Reading an antibody interface on a TGS domain

The surface our antibody Fv covers takes in strands, neighbouring loops and part of a helix, with nonpolar side chains lying among charged ones. It belongs to the TGS domain of threonine–tRNA ligase from Corynebacterium diphtheriae.

Target sequence: MAHLIEAAPNPHQPFVVTAGVAVGAAMRELELPNKGPEAIVCVKDSEGTLRDLSFVPEQDSKFTPVP

Starting antibody: VH: QVQLVQSGAEVKKPGASVKVSCKAFGYTFTKHSIHWVRQAPGQGLEWVGWIVINYDAARYAQKFQGRVTMTRDTSISTAYMELSRLRSDDTAVYYCARSGSSGPIYFDSWGQGTMVTVSS VL: DIQMTQSPSSVSASVGDRVTIACQASQYINKHLNWYQQRPGKAPQLLIYKASTLQSGVPSRFSGSGSGTDFTLTINSLQPEDFATYYCQQSSDLPLTFGGGTKLEIK

Backbone model:
Amino acid sequence: MAHLIEAAPNPHQPFVVTAGVAVGAAMRELELPNKGPEAIVCVKDSEGTLRDLSFVPEQDSKFTPVP
Amino acid sequence: QVQLVQSGAEVKKPGASVKVSCKAFGYTFTKHSIHWVRQAPGQGLEWVGWIVINYDAARYAQKFQGRVTMTRDTSISTAYMELSRLRSDDTAVYYCARSGSSGPIYFDSWGQGTMVTVSS
Amino acid sequence: DIQMTQSPSSVSASVGDRVTIACQASQYINKHLNWYQQRPGKAPQLLIYKASTLQSGVPSRFSGSGSGTDFTLTINSLQPEDFATYYCQQSSDLPLTFGGGTKLEIK
Repeated sequence: MAHLIEAAPNPHQPFVVTAGVAVGAAMRELELPNKGPEAIVCVKDSEGTLRDLSFVPEQDSKFTPVP
Repeated sequence: QVQLVQSGAEVKKPGASVKVSCKAFGYTFTKHSIHWVRQAPGQGLEWVGWIVINYDAARYAQKFQGRVTMTRDTSISTAYMELSRLRSDDTAVYYCARSGSSGPIYFDSWGQGTMVTVSS
Repeated sequence: DIQMTQSPSSVSASVGDRVTIACQASQYINKHLNWYQQRPGKAPQLLIYKASTLQSGVPSRFSGSGSGTDFTLTINSLQPEDFATYYCQQSSDLPLTFGGGTKLEIK
């Protein structure tokens, strides 16, 4: 499903999402904020493309939260 | 066909609040985000913020932070924008727009717009 | 915030002409640039996304090019229905921002 690239909790820490899983579902599994006024509503992929939480990668992909 | 239908025009006094609705048709509402964009008379387009529908997660442009709230009701496929402490320079047409779930961010469907007039 | 500068602010052209509209970003945005058409009294409509990809249903006389900071929208063989205002919009960073618009008037 998903995993952090580094062990320490950090709202800006890159994480991996398994192909076919929505970014927001992966963030929920990792307990990253995705609700309310502190919500992370988008991420950047490894090429720097802005993606919202509804994005579903076709291959295992790395994302960095946008604070 | 994808369609976003917005609530009707509003006339408000300074200091009041307005809540604009945006009802979605023709697609799975929870798979997309809704953005709000405004346009003052004779002026260009200004992004207000967005809500990621499935996650009820919203972000606002800094100039609206503290005055705008974006919500949704998934049971009726409707998004809302509420703007408070209105002032005359909030007079604008407010659009909702859908962004895609599988590509980069772009607004592929727009509502018809809701005129909000703020006057004494 | 990324500022988007469009030029010209208005242009007048004849049916059949080729028209080019420029858009410049204040910093690198790769190809994360979209174009919208807004006819008078109507909502904007998507023309082009990712700098050069034509939205379904948009006539092939519209094309987009550019990368980095400098982008163009080109209308080949201008038609009367192309009378509208055109906006560029970057989707590289929040807040999402639009150019000031280019009003196209048909002679």

None of these antibodies has been made or tested; every structure and binding outcome is a computed prediction. Numbering runs sequentially along each chain rather than by an antibody scheme. Each candidate is built from, and compared with, the best design so far, which we call the template.

1. Problem: Heavy-chain Ala57, in CDR-H2, only grazes target Asn34 and Val41. Is p.Ala57Leu a predicted improvement or a regression in binding? Solution: An improvement, and it becomes the template. Leucine's contacts are still light, but extend to target Ala39, Ile40 and Leu53. The longer nonpolar side chain probably fills space that alanine leaves empty.

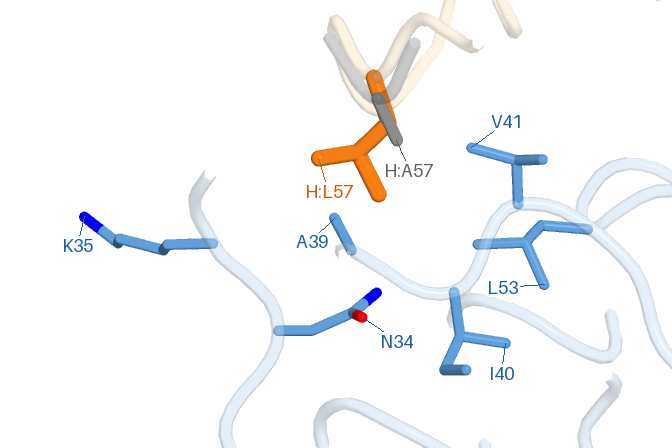
Heavy-chain p.Ala57Leu beside target Asn34, Ala39, Val41 and Leu53, with the old side chain gray, the new one orange and target residues blue. Dashes in these pictures mark polar contacts in a single prediction; the discussion ignores those that don't recur across predictions.

2. Problem: Heavy-chain Ser33, in CDR-H1, hydrogen-bonds to target Asp52, heavy-chain Leu57 skims the patch around target Val41, and light-chain Ser91, in CDR-L3, brushes target Leu50. True or false: heavy-chain p.Ser33Ala + p.Leu57Ala + light-chain p.Ser91Asp would cost predicted binding? Solution: True, a great deal, so the template stays. The alanines give up the hydrogen bond and some reach, while the aspartate merely brushes target Leu50. Any of the three could contribute.

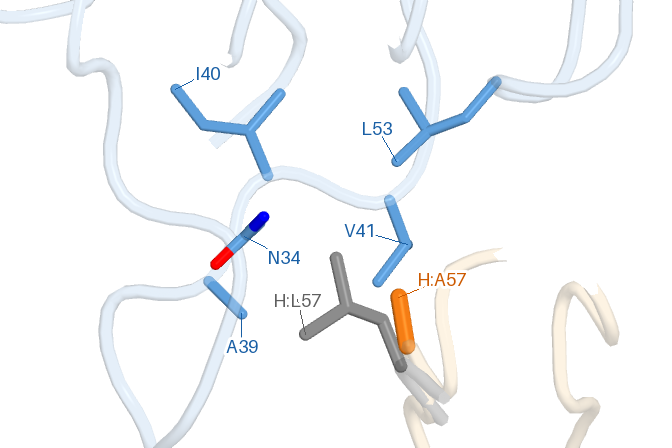
Heavy-chain p.Leu57Ala beside target Asn34, Ala39, Val41 and Leu53.

3. Problem: Heavy-chain Ile105, in CDR-H3, rests against target Leu50. Should we prioritize making p.Ile105Phe? Solution: No, predicted binding falls sharply. Phenylalanine contacts target Leu50 and Arg51, and packing grows elsewhere, but the backbone of heavy-chain Gly103 loses its hydrogen bond to target Arg51. The bulky ring may push the loop out of a favorable position.

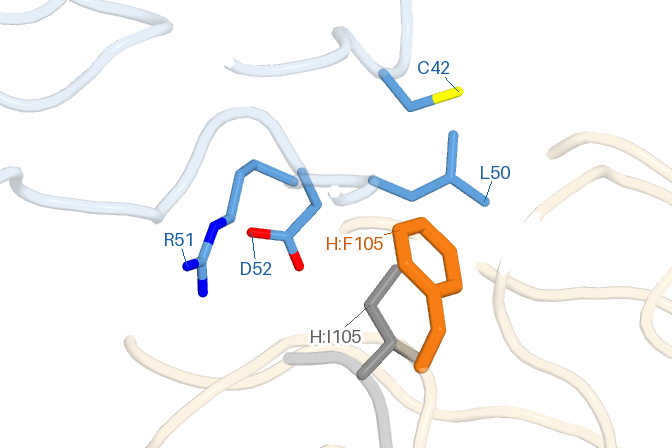
Heavy-chain p.Ile105Phe with target Cys42, Leu50, Arg51 and Asp52.

4. Problem: Heavy-chain Tyr55, in CDR-H2, lies against target Gly24, Arg28 and Leu53 and hydrogen-bonds to the target Ala25 backbone. Heavy-chain Pro104 grazes target Thr49 through Arg51, and light-chain Ser92 grazes target Lys44 and Leu50. With heavy-chain p.Tyr55His + p.Pro104Gln + light-chain p.Ser92Glu, is modelled binding stronger or weaker? Solution: Much weaker. Glutamate forms a salt bridge with target Lys44 and glutamine meets target Arg51, but histidine loses target Ala25 and Arg28. Heavy-chain Gly103 again loses its bond. These losses may outweigh the gains, though no mutation is isolated.

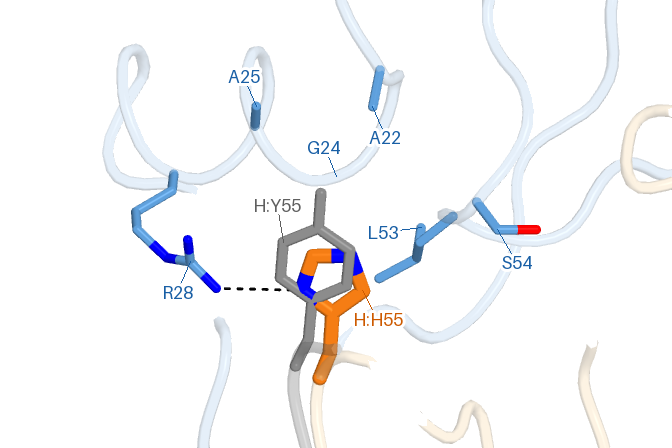
Heavy-chain p.Tyr55His with target Gly24, Ala25, Arg28 and Leu53.

5. Problem: Heavy-chain Val52 scarcely reaches target Val41 and Asp52 through Ser54. Heavy-chain Ser101 contacts target Ser54 and bonds backbone to backbone with target Val56, while light-chain Leu94 covers target Cys42 and Leu50. What is the computed binding outcome of heavy-chain p.Val52Ile + p.Ser101Thr + light-chain p.Leu94Pro? Solution: An improvement, and all three enter the template. Isoleucine sits snugly against target Val41, Asp52 and Leu53, threonine keeps the backbone bond, and proline keeps target Leu50. Heavy-chain Leu57 also settles onto target Ala39 and Val41. Tighter CDR-H2 packing is a plausible cause, but the credit belongs to the set.

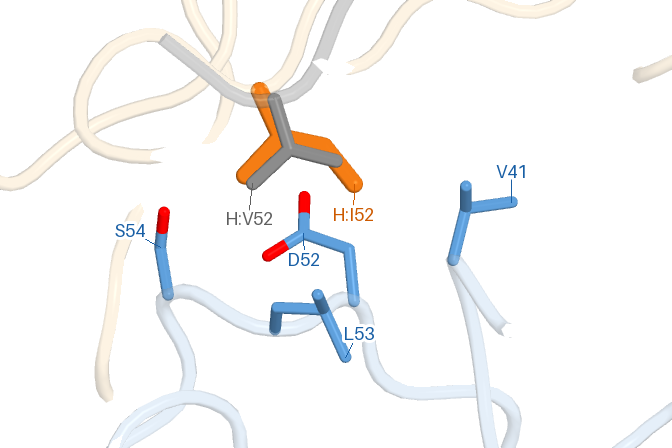
Heavy-chain p.Val52Ile with target Val41, Asp52, Leu53 and Ser54.

6. Problem: Heavy-chain Ser33 hydrogen-bonds to target Asp52. How would you characterise the impact of p.Ser33Asp on the bound state? Solution: It is predicted to be strongly destabilised. Two negative side chains now sit together and probably repel, and heavy-chain Arg59 and Thr101 lose bonds to the target backbone.

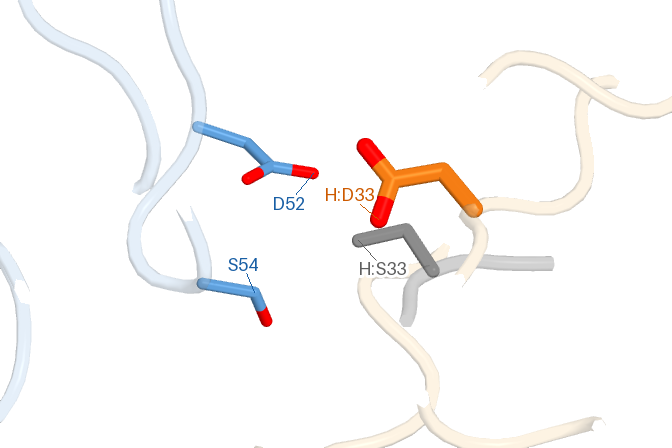
Heavy-chain p.Ser33Asp beside target Asp52 and Ser54.

7. Problem: Light-chain Ser92 now hydrogen-bonds through its backbone to target Lys44. Is p.Ser92Gln an improvement or a regression? Solution: Neither; predicted binding is on par, and the template keeps serine. The bond persists, as one might expect of a backbone contact. Light-chain His32 gains a bond to target Thr49, while heavy-chain Thr101 loses its bond to target Val56.

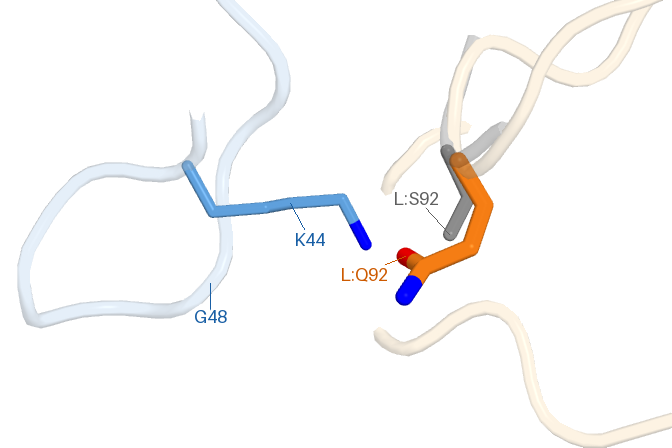
Light-chain p.Ser92Gln beside target Lys44 and Gly48.

8. Problem: Heavy-chain Leu57 leans on target Ala39 and Val41. True or false: p.Leu57Ile would cost some binding? Solution: True, the prediction is a loss. Isoleucine holds target Val41 but lets go of Ala39. The side chains are equal in size, so branching nearer the backbone probably fits less well.

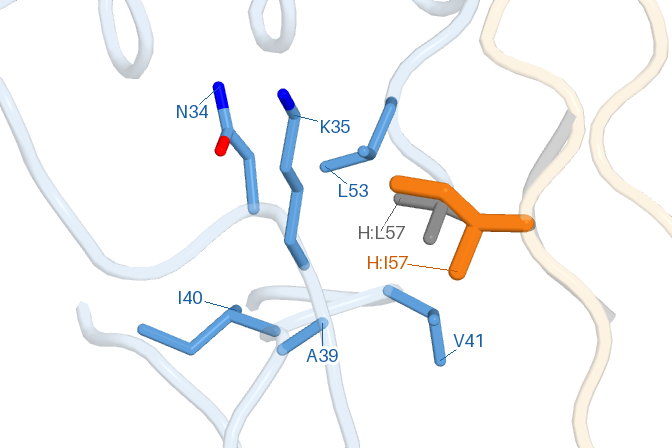
Heavy-chain p.Leu57Ile with target Asn34, Ala39 and Val41.

9. Problem: Heavy-chain Ser33 bonds to target Asp52, heavy-chain Ile52 contacts target Val41, Asp52 and Leu53, and heavy-chain Ser102 brushes target Phe55. Does heavy-chain p.Ser33Asp + p.Ile52Val + p.Ser102Gly deserve priority? Solution: No, expected binding drops steeply. Glycine's backbone gains bonds to target Asp52, but valine packs only against target Leu53, and the like charges meet again. Candidate 6 suggests that the aspartate alone could explain the fall.

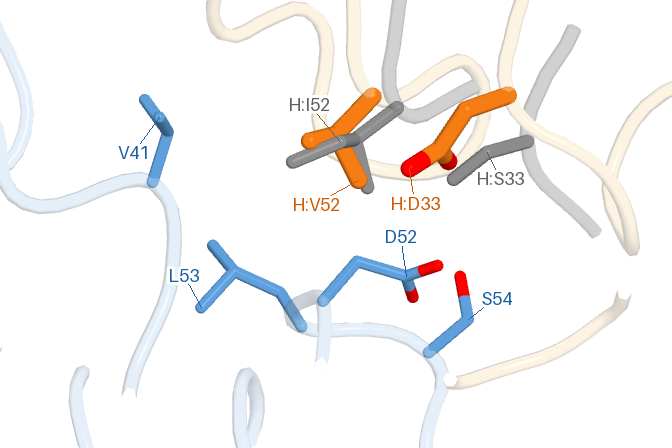
Heavy-chain p.Ser33Asp + p.Ile52Val with target Val41, Asp52 and Leu53.

10. Problem: Heavy-chain Thr101, in CDR-H3, shares a backbone hydrogen bond with target Val56. Pick the word for predicted binding after p.Thr101Ser: stronger or weaker? Solution: Neither; it is about equal, and threonine stays. Serine keeps that bond and regains target Ser54. This reversal suggests that threonine contributes little to the gain in candidate 5.

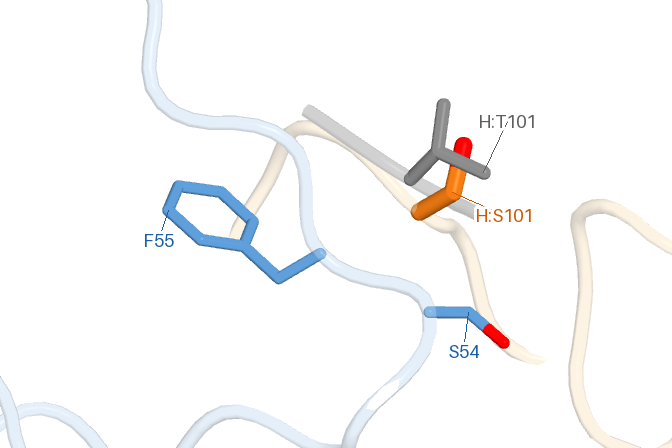
Heavy-chain p.Thr101Ser beside target Ser54 and Phe55.

11. Problem: Heavy-chain Ser33 offers its hydroxyl to target Asp52. What is the binding outcome of p.Ser33Lys? Solution: A large predicted reduction. The modelled complex is too uncertain for us to read its contacts. An opposite charge looks attractive, but lysine may simply be too long for this space.

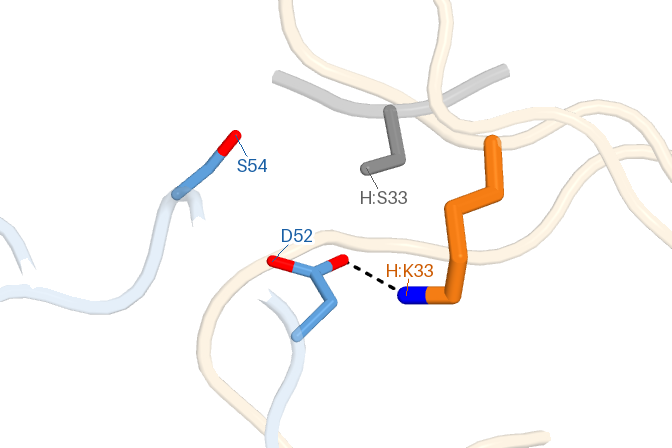
Heavy-chain p.Ser33Lys with target Asp52 and Ser54.

12. Problem: Heavy-chain Leu57 sits against target Ala39 and Val41. How does p.Leu57Ala, on its own, affect the bound state? Solution: The modelled complex is destabilised. Alanine makes only glancing contact with target Asn34 and Val41. This mirrors candidate 1 and supports the idea that leucine's reach matters.

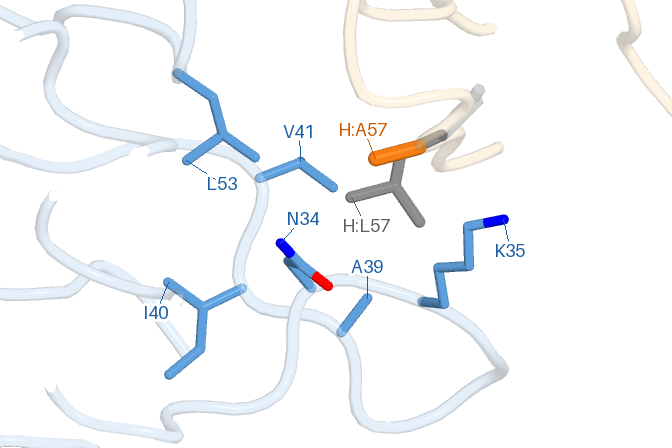
Heavy-chain p.Leu57Ala with target Asn34, Ala39 and Val41.

13. Problem: Heavy-chain Tyr55 engages target Leu53 and the target helix at Gly24, Ala25 and Arg28. Is p.Tyr55Arg an improvement or a regression? Solution: Neither; computed binding is level, and tyrosine stays. The antibody shifts, and arginine keeps target Leu53 while bonding to the backbone of target Asn34, Ile40 and Val41. Heavy-chain Thr101 replaces heavy-chain Ser33 as a hydrogen-bond partner of target Asp52. One set of contacts apparently compensates for another.

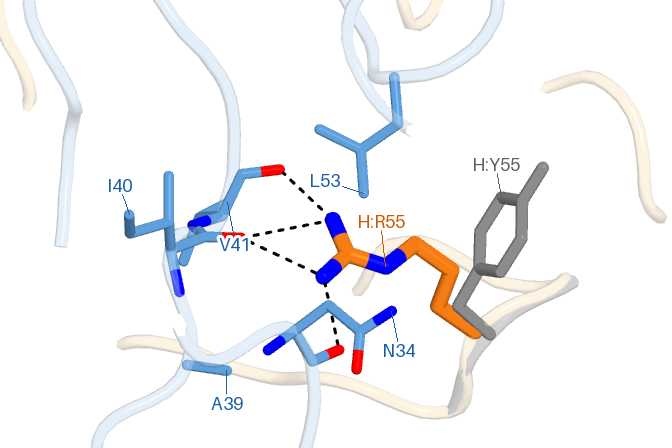
Heavy-chain p.Tyr55Arg with target Asn34, Ile40, Val41 and Leu53, the old binder laid onto the new pose.

14. Problem: Heavy-chain Ser33 bonds to target Asp52, heavy-chain Pro104 skims target Thr49 and Arg51, and light-chain Asp93 forms a salt bridge with target Lys44. True or false: heavy-chain p.Ser33Thr + p.Pro104Gln + light-chain p.Asp93Ser would cost binding? Solution: True, the predicted loss is large. Threonine preserves the hydrogen bond and glutamine grazes target Arg51, but the salt bridge disappears. That is one suspect; another is losing proline's rigidity, as in candidate 4. Threonine's extra bulk cannot be cleared either.

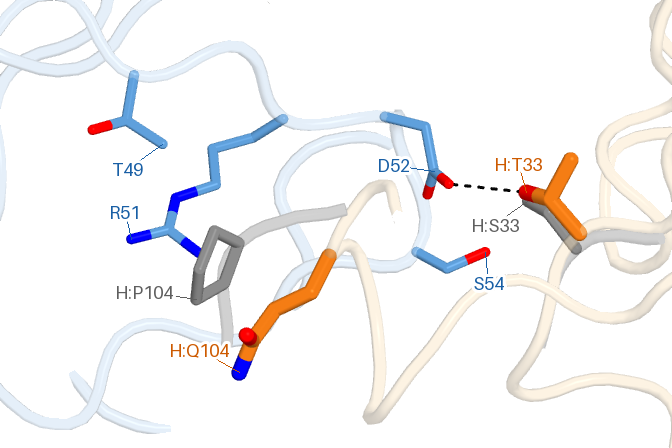
Heavy-chain p.Ser33Thr + p.Pro104Gln with target Thr49, Arg51 and Asp52.

15. Problem: Heavy-chain Arg59, in CDR-H2, touches target Val41 and hydrogen-bonds to the backbone of target Gly36, Pro37 and Ala39. Should we prioritize p.Arg59Ile? Solution: No, predicted binding falls. Isoleucine keeps target Val41, but its side chain cannot donate hydrogen bonds, which probably leaves that target loop less firmly held.

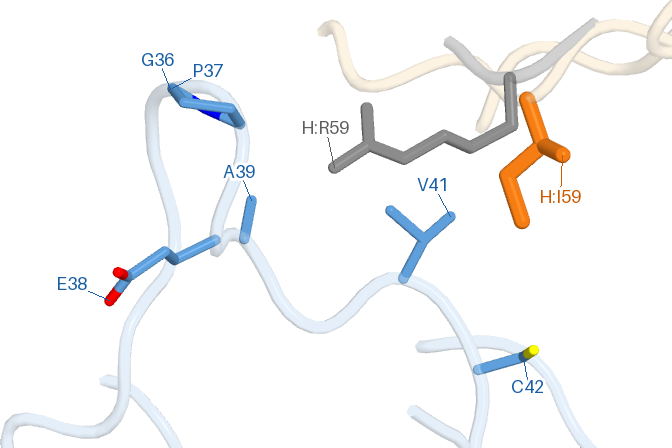
Heavy-chain p.Arg59Ile with target Gly36, Pro37, Ala39 and Val41.

16. Problem: Heavy-chain Trp50, in CDR-H2, lies on target Val41 and Cys42. With p.Trp50Ile, is expected binding stronger or weaker? Solution: Stronger, and the mutation joins the template. Isoleucine itself hardly reaches target Val41 and Asp52. Heavy-chain Arg59 gains contact with target Glu38 and light-chain Pro94 with target Val66, while heavy-chain Leu57 eases off target Ala39 and Val41. Removing the large ring may let neighbours resettle, but the contacts do not clearly explain the gain.

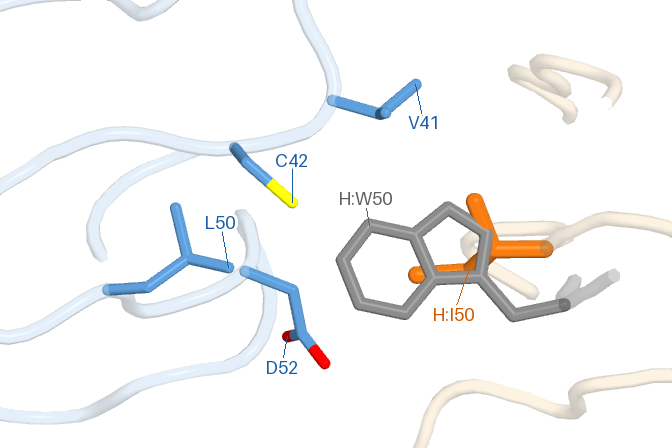
Heavy-chain p.Trp50Ile with target Val41, Cys42, Leu50 and Asp52.

17. Problem: Heavy-chain Tyr106, in CDR-H3, has no consistent contact with the target. What is the binding outcome of p.Tyr106Arg? Solution: No meaningful shift is predicted, and tyrosine stays. Arginine finds no lasting partner either, which probably explains the tolerance, although light-chain Pro94 loses target Val66.

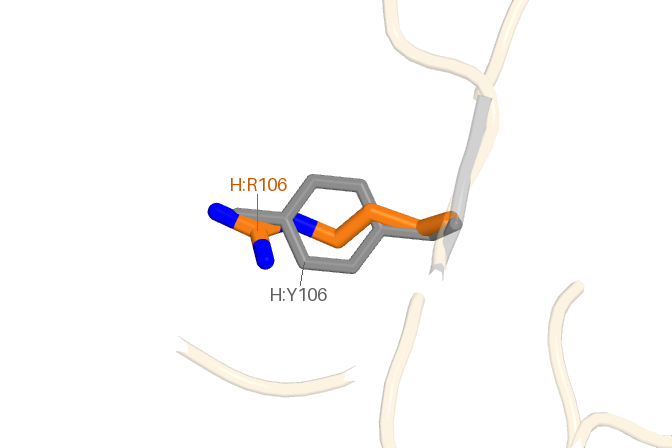
Heavy-chain p.Tyr106Arg, with no target residue close enough to draw.

The best design is candidate 16, predicted to bind far better than the starting antibody, with a confidently modelled interface. It carries heavy-chain p.Trp50Ile + p.Val52Ile + p.Ala57Leu + p.Ser101Thr + light-chain p.Leu94Pro.

Final antibody: VH: QVQLVQSGAEVKKPGASVKVSCKAFGYTFTKHSIHWVRQAPGQGLEWVGIIIINYDLARYAQKFQGRVTMTRDTSISTAYMELSRLRSDDTAVYYCARSGTSGPIYFDSWGQGTMVTVSS VL: DIQMTQSPSSVSASVGDRVTIACQASQYINKHLNWYQQRPGKAPQLLIYKASTLQSGVPSRFSGSGSGTDFTLTINSLQPEDFATYYCQQSSDPPLTFGGGTKLEIK

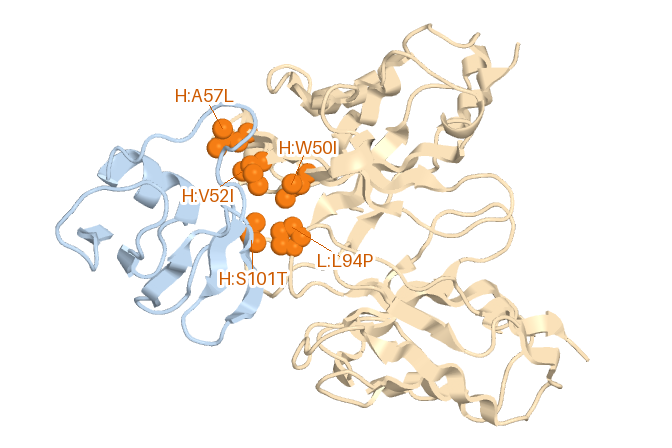
The whole final complex, with the target pale blue, the binder pale orange and side chains that differ from the start as orange spheres.

What, then, does this target want? Near target Asp52, the predictions favor a small, neutral hydrogen-bond donor at heavy-chain position 33; heavy-chain Ser99 also bonds to that aspartate in the final model. Around target Val41 and Leu53, they favor medium-sized aliphatic side chains: heavy-chain Ile50 over tryptophan, heavy-chain Leu57 over alanine or isoleucine, and probably heavy-chain Ile52, which is never changed alone. Heavy-chain Leu57 ends up against target Asn34, so its exact partners can vary. Heavy-chain position 59 is better served by arginine, whose long, positive side chain bonds to the target loop backbone and finally pairs with target Glu38.

Heavy-chain Tyr55 covers the target helix, though arginine does about as well in a shifted pose. Heavy-chain Ile105 and light-chain Pro94 give target Leu50 nonpolar company, the heavy-chain Gly103 backbone holds target Arg51, and light-chain Asp93 supplies an acid for target Lys44. Light-chain position 92 and heavy-chain positions 101 and 106 tolerate the single mutations tried.

The predictions argue against either charge at heavy-chain position 33, phenylalanine at heavy-chain position 105, and stripping the hydrogen bonds from heavy-chain position 59. Less certainly, because the evidence comes from combined mutations, they favor leaving heavy-chain Pro104 and light-chain Asp93 in place.